# Single substitutions in a nanobody against a DUF433 protein

The target was a DUF433 domain-containing protein from Cyanobacteriota. Its binding site comprised helices and adjoining loops, where hydrophobic side chains lay among charged ones.

Target sequence: MRLQPISTEYIAIDPGYCFGKPRIAGTRMPVATIAKLYLEMGESLENIVQEYDLSLASVYAAMAYYYDHRQDIDRHTAESEAYVEQIRRNSTPSPLQEKLREIRGE

Starting nanobody (VHH) sequence: QVQLVESGGGLVQAGGSLRLSCAASGIDIGLLIMAWYRQDPGKQRALVARIFRSGRTIYDDSVKGRFTISRDNAKNTVHLQMNSLKPEDTAVYYCNADDLFLPLEYWGQGTQVTVSS

A model of the two together, with the target as the first chain:
């Protein structure tokens, strides 16, 4: 008997939204943001669930996905930080606000 | 355009109190995670207190029970109530804001706190 892998539908990528960052499906919440809140900023996963109106399963799936793809996610985060900093240094305030709105997906 | 301006620092005797304020303009702090950091000469900035959007707070162990961070979203301000001050609390204190969905932090210019023995 061969094991049949199952997929979870908790994590999605849309190349045309939020720079194609992995996110919790059906939300705007990036996996990288869950990881930042939990690993860097001292928030608990339970508080993330409550504050952002997420399911516990999707928050745990985001962390599992993060650890499975950590190098790529961290690299993309560093690239995004460098890109936003470059825009900030080289832009007037009005163009900066427009660029930030685009980055947020608004 | 975004600006954080700290105030309330100064010289105080050990055992005294100060209340730091951070006034934000150009951005709605209700959407941000706010914090106070301190910097000693020759060292990197270290977290003192953080307040999340929900109002949940975390503190460095050295200030627990003595310092209280709070936010007033209606006035777009954040405060640090500093009680039972010690000479070791002497530092420049910085207001910090973090936009959760962007890799972007905002910093104030800092306010000096000096605690005399």
């Amino acid at each position: 008997m061969r094991l049949q892998p199952i997929s979870t539908e908790y994590i999605a990528i849309d190349p045309g939204y939020c720079f194609g960052k992995p996110r919790i499906a059906g939300t705007r919440m990036p996996v990288a943001t869950i990881a930042k809140l939990y690993l860097e900023m001292g928030e608990s996963l339970e508080n993330i669930v409550q504050e952002y109106d997420l399911s516990l399963a999707s928050v745990y799936a985001a962390m599992a996905y993060y650890y499975d793809h950590r190098q790529d996610i961290d690299r993309h985060t560093a690239e995004s930080e460098a890109y936003v900093e470059q825009i900030r240094r080289n832009s007037t305030p009005s163009p900066l606000q427009e660029k930030l709105r685009e980055i947020r997906g608004e | 355009q975004v600006q954080l301006v700290e105030s309330g620092g100064g010289l105080v005797q050990a055992g005294g109190s100060l209340r730091l304020s951070c006034a934000a303009s150009g951005i709605d702090i209700g959407l941000l995670i706010m914090a106070w950091y301190r910097q000693d000469p020759g060292k990197q900035r270290a977290l003192v207190a953080r307040i999340f959007r929900s109002g949940r707070t975390i503190y460095d162990d050295s200030v627990k029970g003595r310092f209280t961070i709070s936010r007033d979203n209606a006035k777009n301000t954040v405060h640090l109530q500093m009680n039972s001050l010690k000479p070791e609390d002497t530092a420049v204190y910085y207001c910090n804001a973090d936009d959760l969905f962007l890799p972007l932090e905002y910093w104030g210019q800092g306010t000096q706190v000096t605690v005399s023995s």

Residues were numbered sequentially along each chain, without an antibody numbering scheme. All structures and outcomes were computed, and none was measured in the laboratory. Each round altered the current lead, initially the starting nanobody.

## Round 1: p.Ile33Leu

The p.Ile33Leu variant was predicted to engage the target far less strongly than the current lead did. In CDR1, Ile33 had rested against target Met41. The leucine variant could not be placed reliably, so no contacts were available to explain the loss.

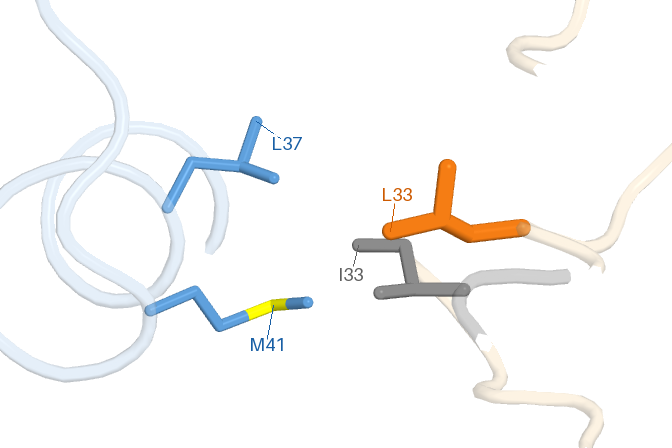
The p.Ile33Leu substitution, with the old side chain gray, the new one orange, and target Leu37 and Met41 blue. The close-ups each come from a single predicted structure, whose polar contacts are dashed; a bond that most other predictions lack is treated as absent in the text.

## Round 2: p.Leu102Ile

In the predictions, p.Leu102Ile performed about on par with the current lead, which was retained. This CDR3 residue still met target Leu100 and Arg104 but exchanged target Ile103 for Val84. The patch apparently accepted either branching pattern in an aliphatic side chain of this size.

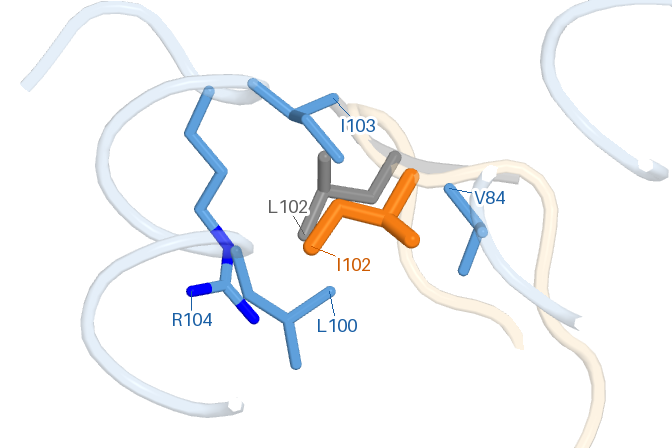
The p.Leu102Ile substitution beside target Val84, Leu100, Ile103 and Arg104.

## Round 3: p.Leu100Val

For p.Leu100Val, predicted affinity improved, and the variant became the current lead. In CDR3, leucine had contacted target Thr33, Leu37 and Tyr52. Valine gave up Tyr52, added target Lys36 and Met41, and hydrogen-bonded to Thr33 through its backbone. The shorter side chain may have seated the loop more snugly against this helix.

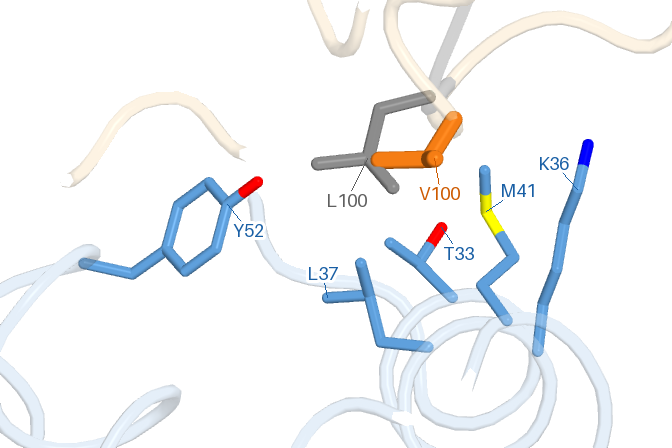
The p.Leu100Val substitution beside target Thr33, Lys36, Leu37, Met41 and Tyr52.

## Round 4: p.Leu104Ile

The p.Leu104Ile variant was predicted to engage the target more strongly and became the current lead, carrying Val100 with it. Both side chains at this CDR3 position lay against target Val84, Arg88 and Leu100. The unchanged partners left the gain unexplained, although isoleucine's branching near the backbone might have steadied the loop.

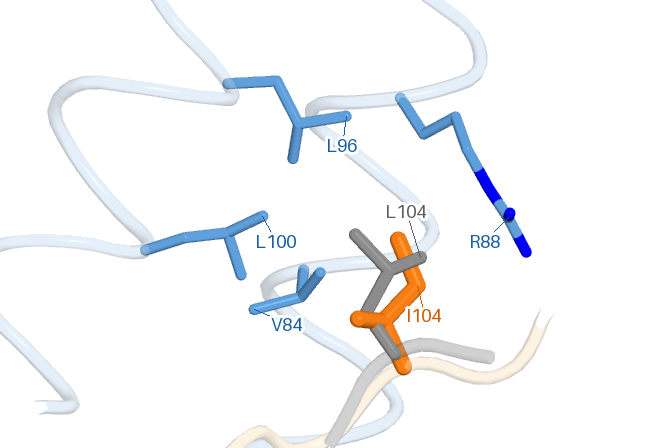
The p.Leu104Ile substitution beside target Val84, Arg88, Leu96 and Leu100.

## Round 5: p.Phe101Tyr

As modelled, p.Phe101Tyr performed worse than the current lead and was discarded. In CDR3, Phe101 had covered target Met29, Pro30, Thr33 and Tyr52, whereas tyrosine kept the first two and reached target Arg28. Binder Val100 also traded target Thr33, Lys36 and Leu37 for Met29 and Tyr52. Accommodating a hydroxyl on this largely nonpolar patch may have disturbed the neighboring packing.

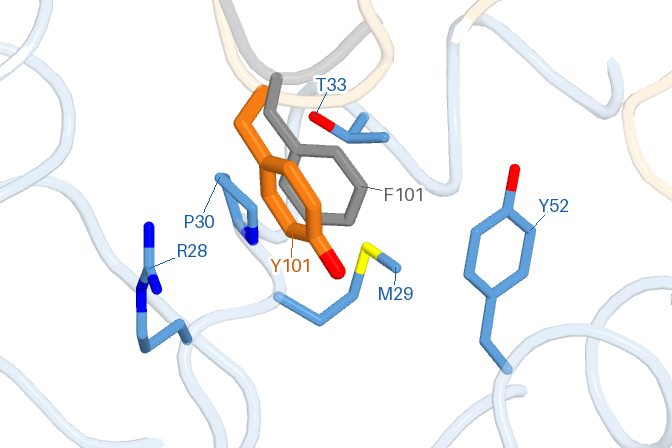
The p.Phe101Tyr substitution beside target Arg28, Met29, Pro30, Thr33 and Tyr52.

## Round 6: p.Arg53Ser

For p.Arg53Ser, predicted affinity declined sharply, and the current lead stood. The salt bridge from CDR2 Arg53 to target Glu51 gave way to a hydrogen bond, and binder Pro103 lost target Ile103. A short, neutral side chain seemed a poor replacement for a long, positive one beside this glutamate.

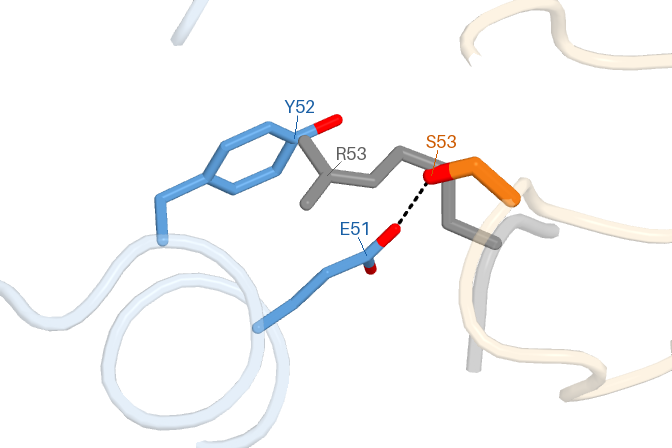
The p.Arg53Ser substitution beside target Glu51 and Tyr52.

## Round 7: p.Arg53Pro

The p.Arg53Pro variant was predicted to bind far less strongly than the current lead and was dropped. Proline lost the salt bridge and only grazed target Glu51 and Tyr52. Binder Ile58 gained target Gly42, but binder Pro103 and Ile104 lost target Ile103 and Leu100, respectively. Besides removing the charge, proline may have constrained CDR2 unfavorably.

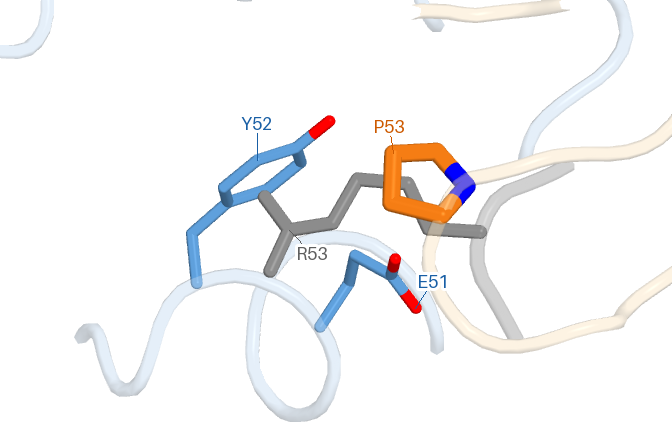
The p.Arg53Pro substitution beside target Glu51 and Tyr52.

## Round 8: p.Asp98Phe

Against the target, p.Asp98Phe was predicted to perform worse than the current lead and was not kept. In CDR3, Asp98 had formed a salt bridge with target Lys36 and touched Met41. Phenylalanine contacted both, plus target Thr33 and Leu37, but could not pair charges. The binder shifted, gaining contacts elsewhere while its Ile33 and Phe52 left target Met41. The added packing apparently did not offset these losses.

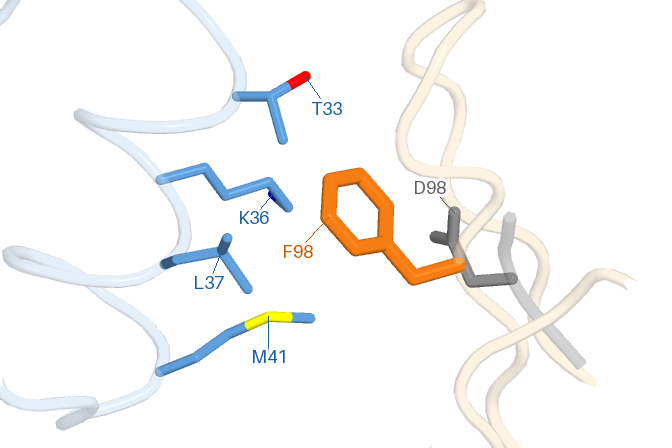
The p.Asp98Phe substitution beside target Thr33, Lys36, Leu37 and Met41.

## Round 9: p.Pro103Glu

For p.Pro103Glu, computed affinity declined, leaving the current lead in place. In CDR3, Pro103 had nestled against target Ser80, Glu81, Val84 and Ile103. Glutamate instead formed salt bridges with target Lys21 and Arg104 and a hydrogen bond with Ser80. However, binder Asp99 lost its own bridge to Arg104, and binder Val100 its hydrogen bond to target Thr33. The new polar contacts thus seemed to come at the expense of existing ones.

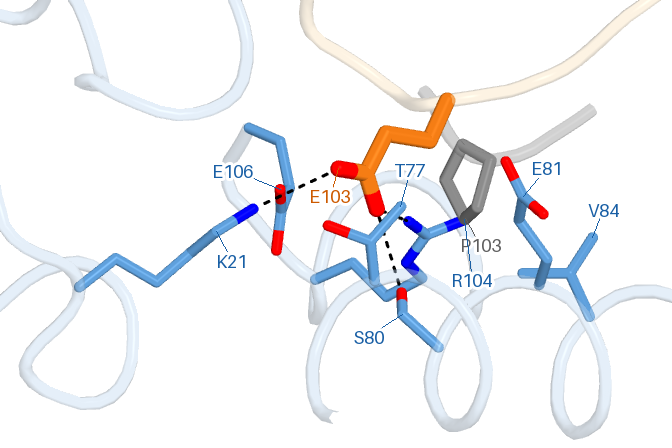
The p.Pro103Glu substitution beside target Lys21, Ser80, Glu81, Val84 and Arg104.

## Round 10: p.Arg50Tyr

The p.Arg50Tyr variant was predicted to engage the target far less strongly than the current lead and was rejected. In CDR2, Arg50 had both leaned on target Met41 and hydrogen-bonded to its backbone. Tyrosine kept only the packing, while binder Val100 lost target Lys36 and Leu37. Arginine's flexible reach to the backbone probably helped anchor the interface.

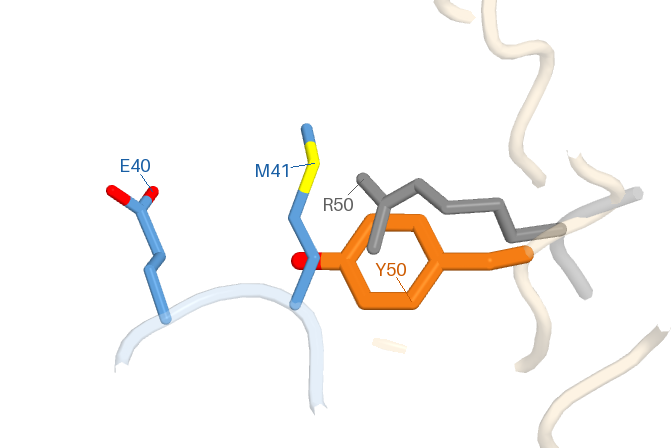
The p.Arg50Tyr substitution beside target Glu40 and Met41.

## Round 11: p.Arg53Lys

As modelled, p.Arg53Lys performed roughly on par with the current lead and did not replace it. Lysine lay against target Tyr52 without reproducing arginine's salt bridge to target Glu51. Taken with the serine and proline results, this suggested that a long, positive side chain mattered more than that particular bridge.

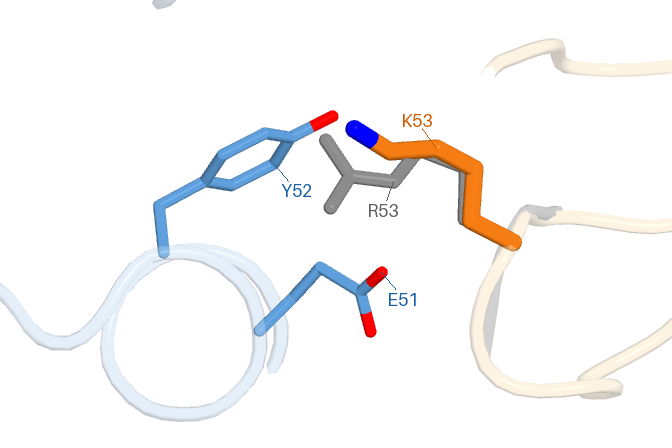
The p.Arg53Lys substitution beside target Glu51 and Tyr52.

## Round 12: p.Val100Leu

For the reversion p.Val100Leu, predicted affinity declined, so valine stayed. Leucine preserved the backbone hydrogen bond to target Thr33 and the contacts with Thr33, Leu37 and Met41, but lost target Lys36. Valine's advantage therefore seemed to arise from its fit against the helix rather than from the hydrogen bond.

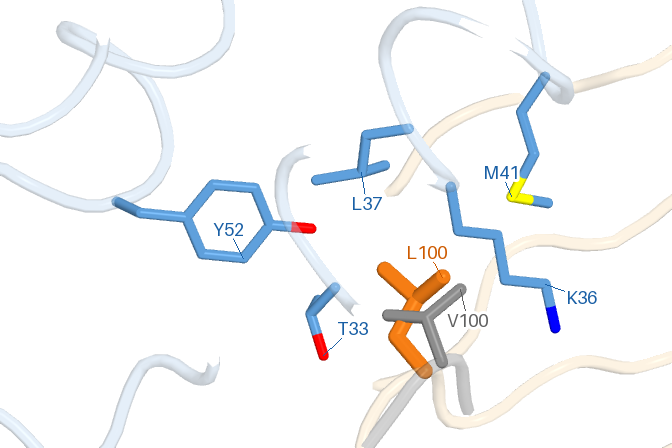
The p.Val100Leu substitution beside target Thr33, Lys36, Leu37 and Met41.

## Round 13: p.Pro103Leu

The p.Pro103Leu variant was predicted to bind less strongly than the current lead and was set aside. Leucine left proline's patch around target Val84 for target Lys36 and Thr77. Binder Val100 lost Lys36, and binder Ile104 lost target Arg88 and Leu100. Because charged and hydrophobic replacements both fell short, proline's compact ring probably helped shape CDR3.

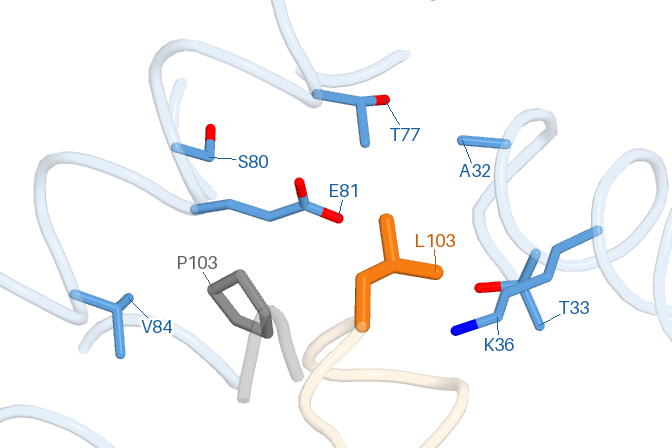
The p.Pro103Leu substitution beside target Lys36, Thr77, Ser80, Glu81 and Val84.

## Round 14: p.Phe101Val

In the predictions, p.Phe101Val performed worse than the current lead and was discarded. Valine retained target Met29 and Pro30 and gained Arg104, but lacked phenylalanine's contacts with target Thr33 and Tyr52. Tyrosine had lost the same pair, suggesting that a plain aromatic ring spanned this patch best.

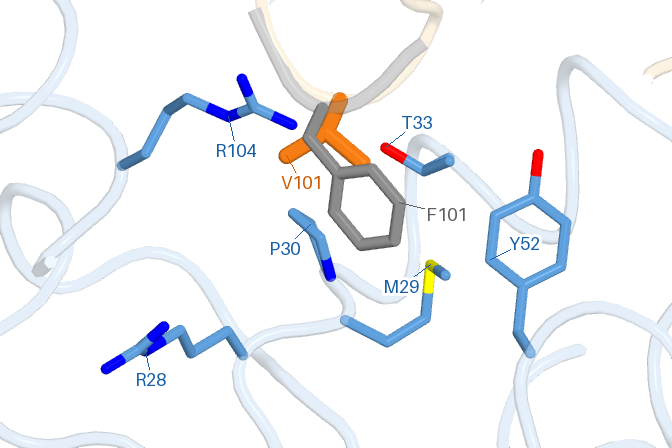
The p.Phe101Val substitution beside target Met29, Pro30, Thr33, Tyr52 and Arg104.

## Round 15: p.Phe52Leu

For p.Phe52Leu, predicted affinity fell steeply, and the current lead remained. Leucine touched target Met41 and Glu43, as phenylalanine had, but its CDR2 neighbors changed. Binder Arg50 lost its hydrogen bond to the Met41 backbone and binder Arg56 its salt bridge to Glu43, although binder Ser54 gained a hydrogen bond to Glu43. The ring may have held both arginines in position.

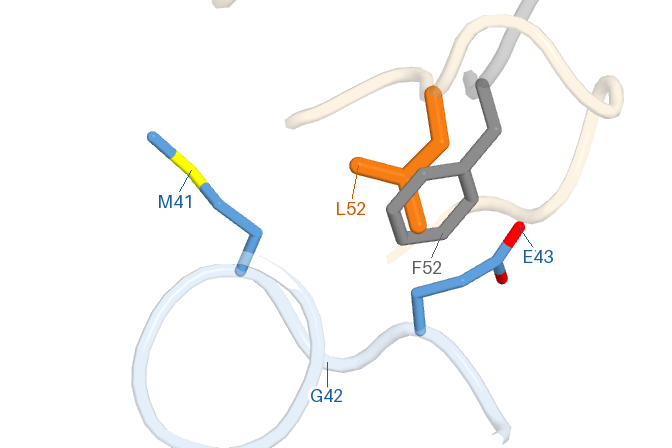
The p.Phe52Leu substitution beside target Met41, Gly42 and Glu43.

## Round 16: p.Leu102Phe

The p.Leu102Phe variant was predicted to engage the target less strongly than the current lead and was not adopted. Phenylalanine kept target Ile103 and Arg104 but exchanged target Leu100 for Val84, while binder Pro103 lost target Ile103. Since isoleucine had been tolerated, the ring was plausibly too bulky here.

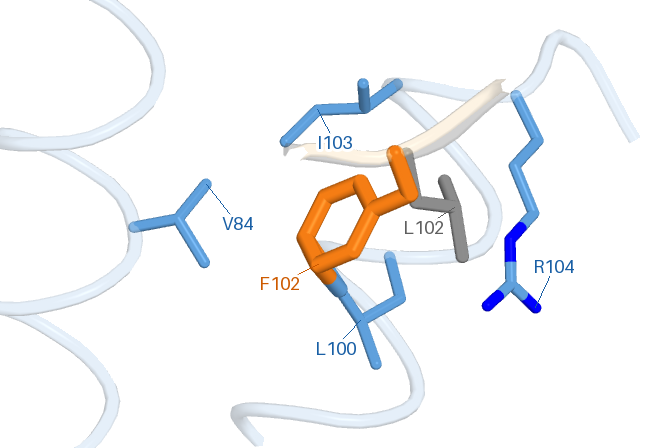
The p.Leu102Phe substitution beside target Val84, Leu100, Ile103 and Arg104.

## Final design and target preferences

The best design was p.Leu100Val + p.Leu104Ile. It was predicted to bind better than the starting nanobody, and its interface was modelled with moderate confidence.

Final sequence: QVQLVESGGGLVQAGGSLRLSCAASGIDIGLLIMAWYRQDPGKQRALVARIFRSGRTIYDDSVKGRFTISRDNAKNTVHLQMNSLKPEDTAVYYCNADDVFLPIEYWGQGTQVTVSS

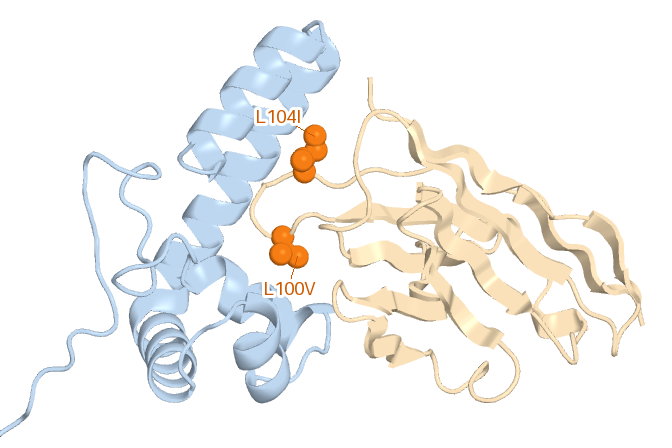
The final complex, with the target pale blue, the binder pale orange, and the side chains of p.Leu100Val + p.Leu104Ile as orange spheres.

Around target Met41 and the acidic Glu43 and Glu51, the predictions favored keeping binder Ile33, a hydrogen-bonding Arg50, an aromatic Phe52 and a long, positive residue at position 53. The largest losses all arose at these positions.

In the binder's CDR3, they favored an acidic Asp98 opposite target Lys36, followed by a closely fitted hydrophobic stretch: compact Val100, aromatic Phe101, leucine or isoleucine at 102, rigid Pro103 and β-branched Ile104. Binder Arg56 and Asp99 supplied further salt bridges but were never varied.

The predictions disfavored removing the charged side chains at binder positions 50, 53 and 98, adding bulk at 100 to 102, shrinking either interface phenylalanine, and replacing Pro103. Both gains came from small changes in aliphatic shape within CDR3, whereas substitutions that made new contacts while displacing those of their neighbors fared worse.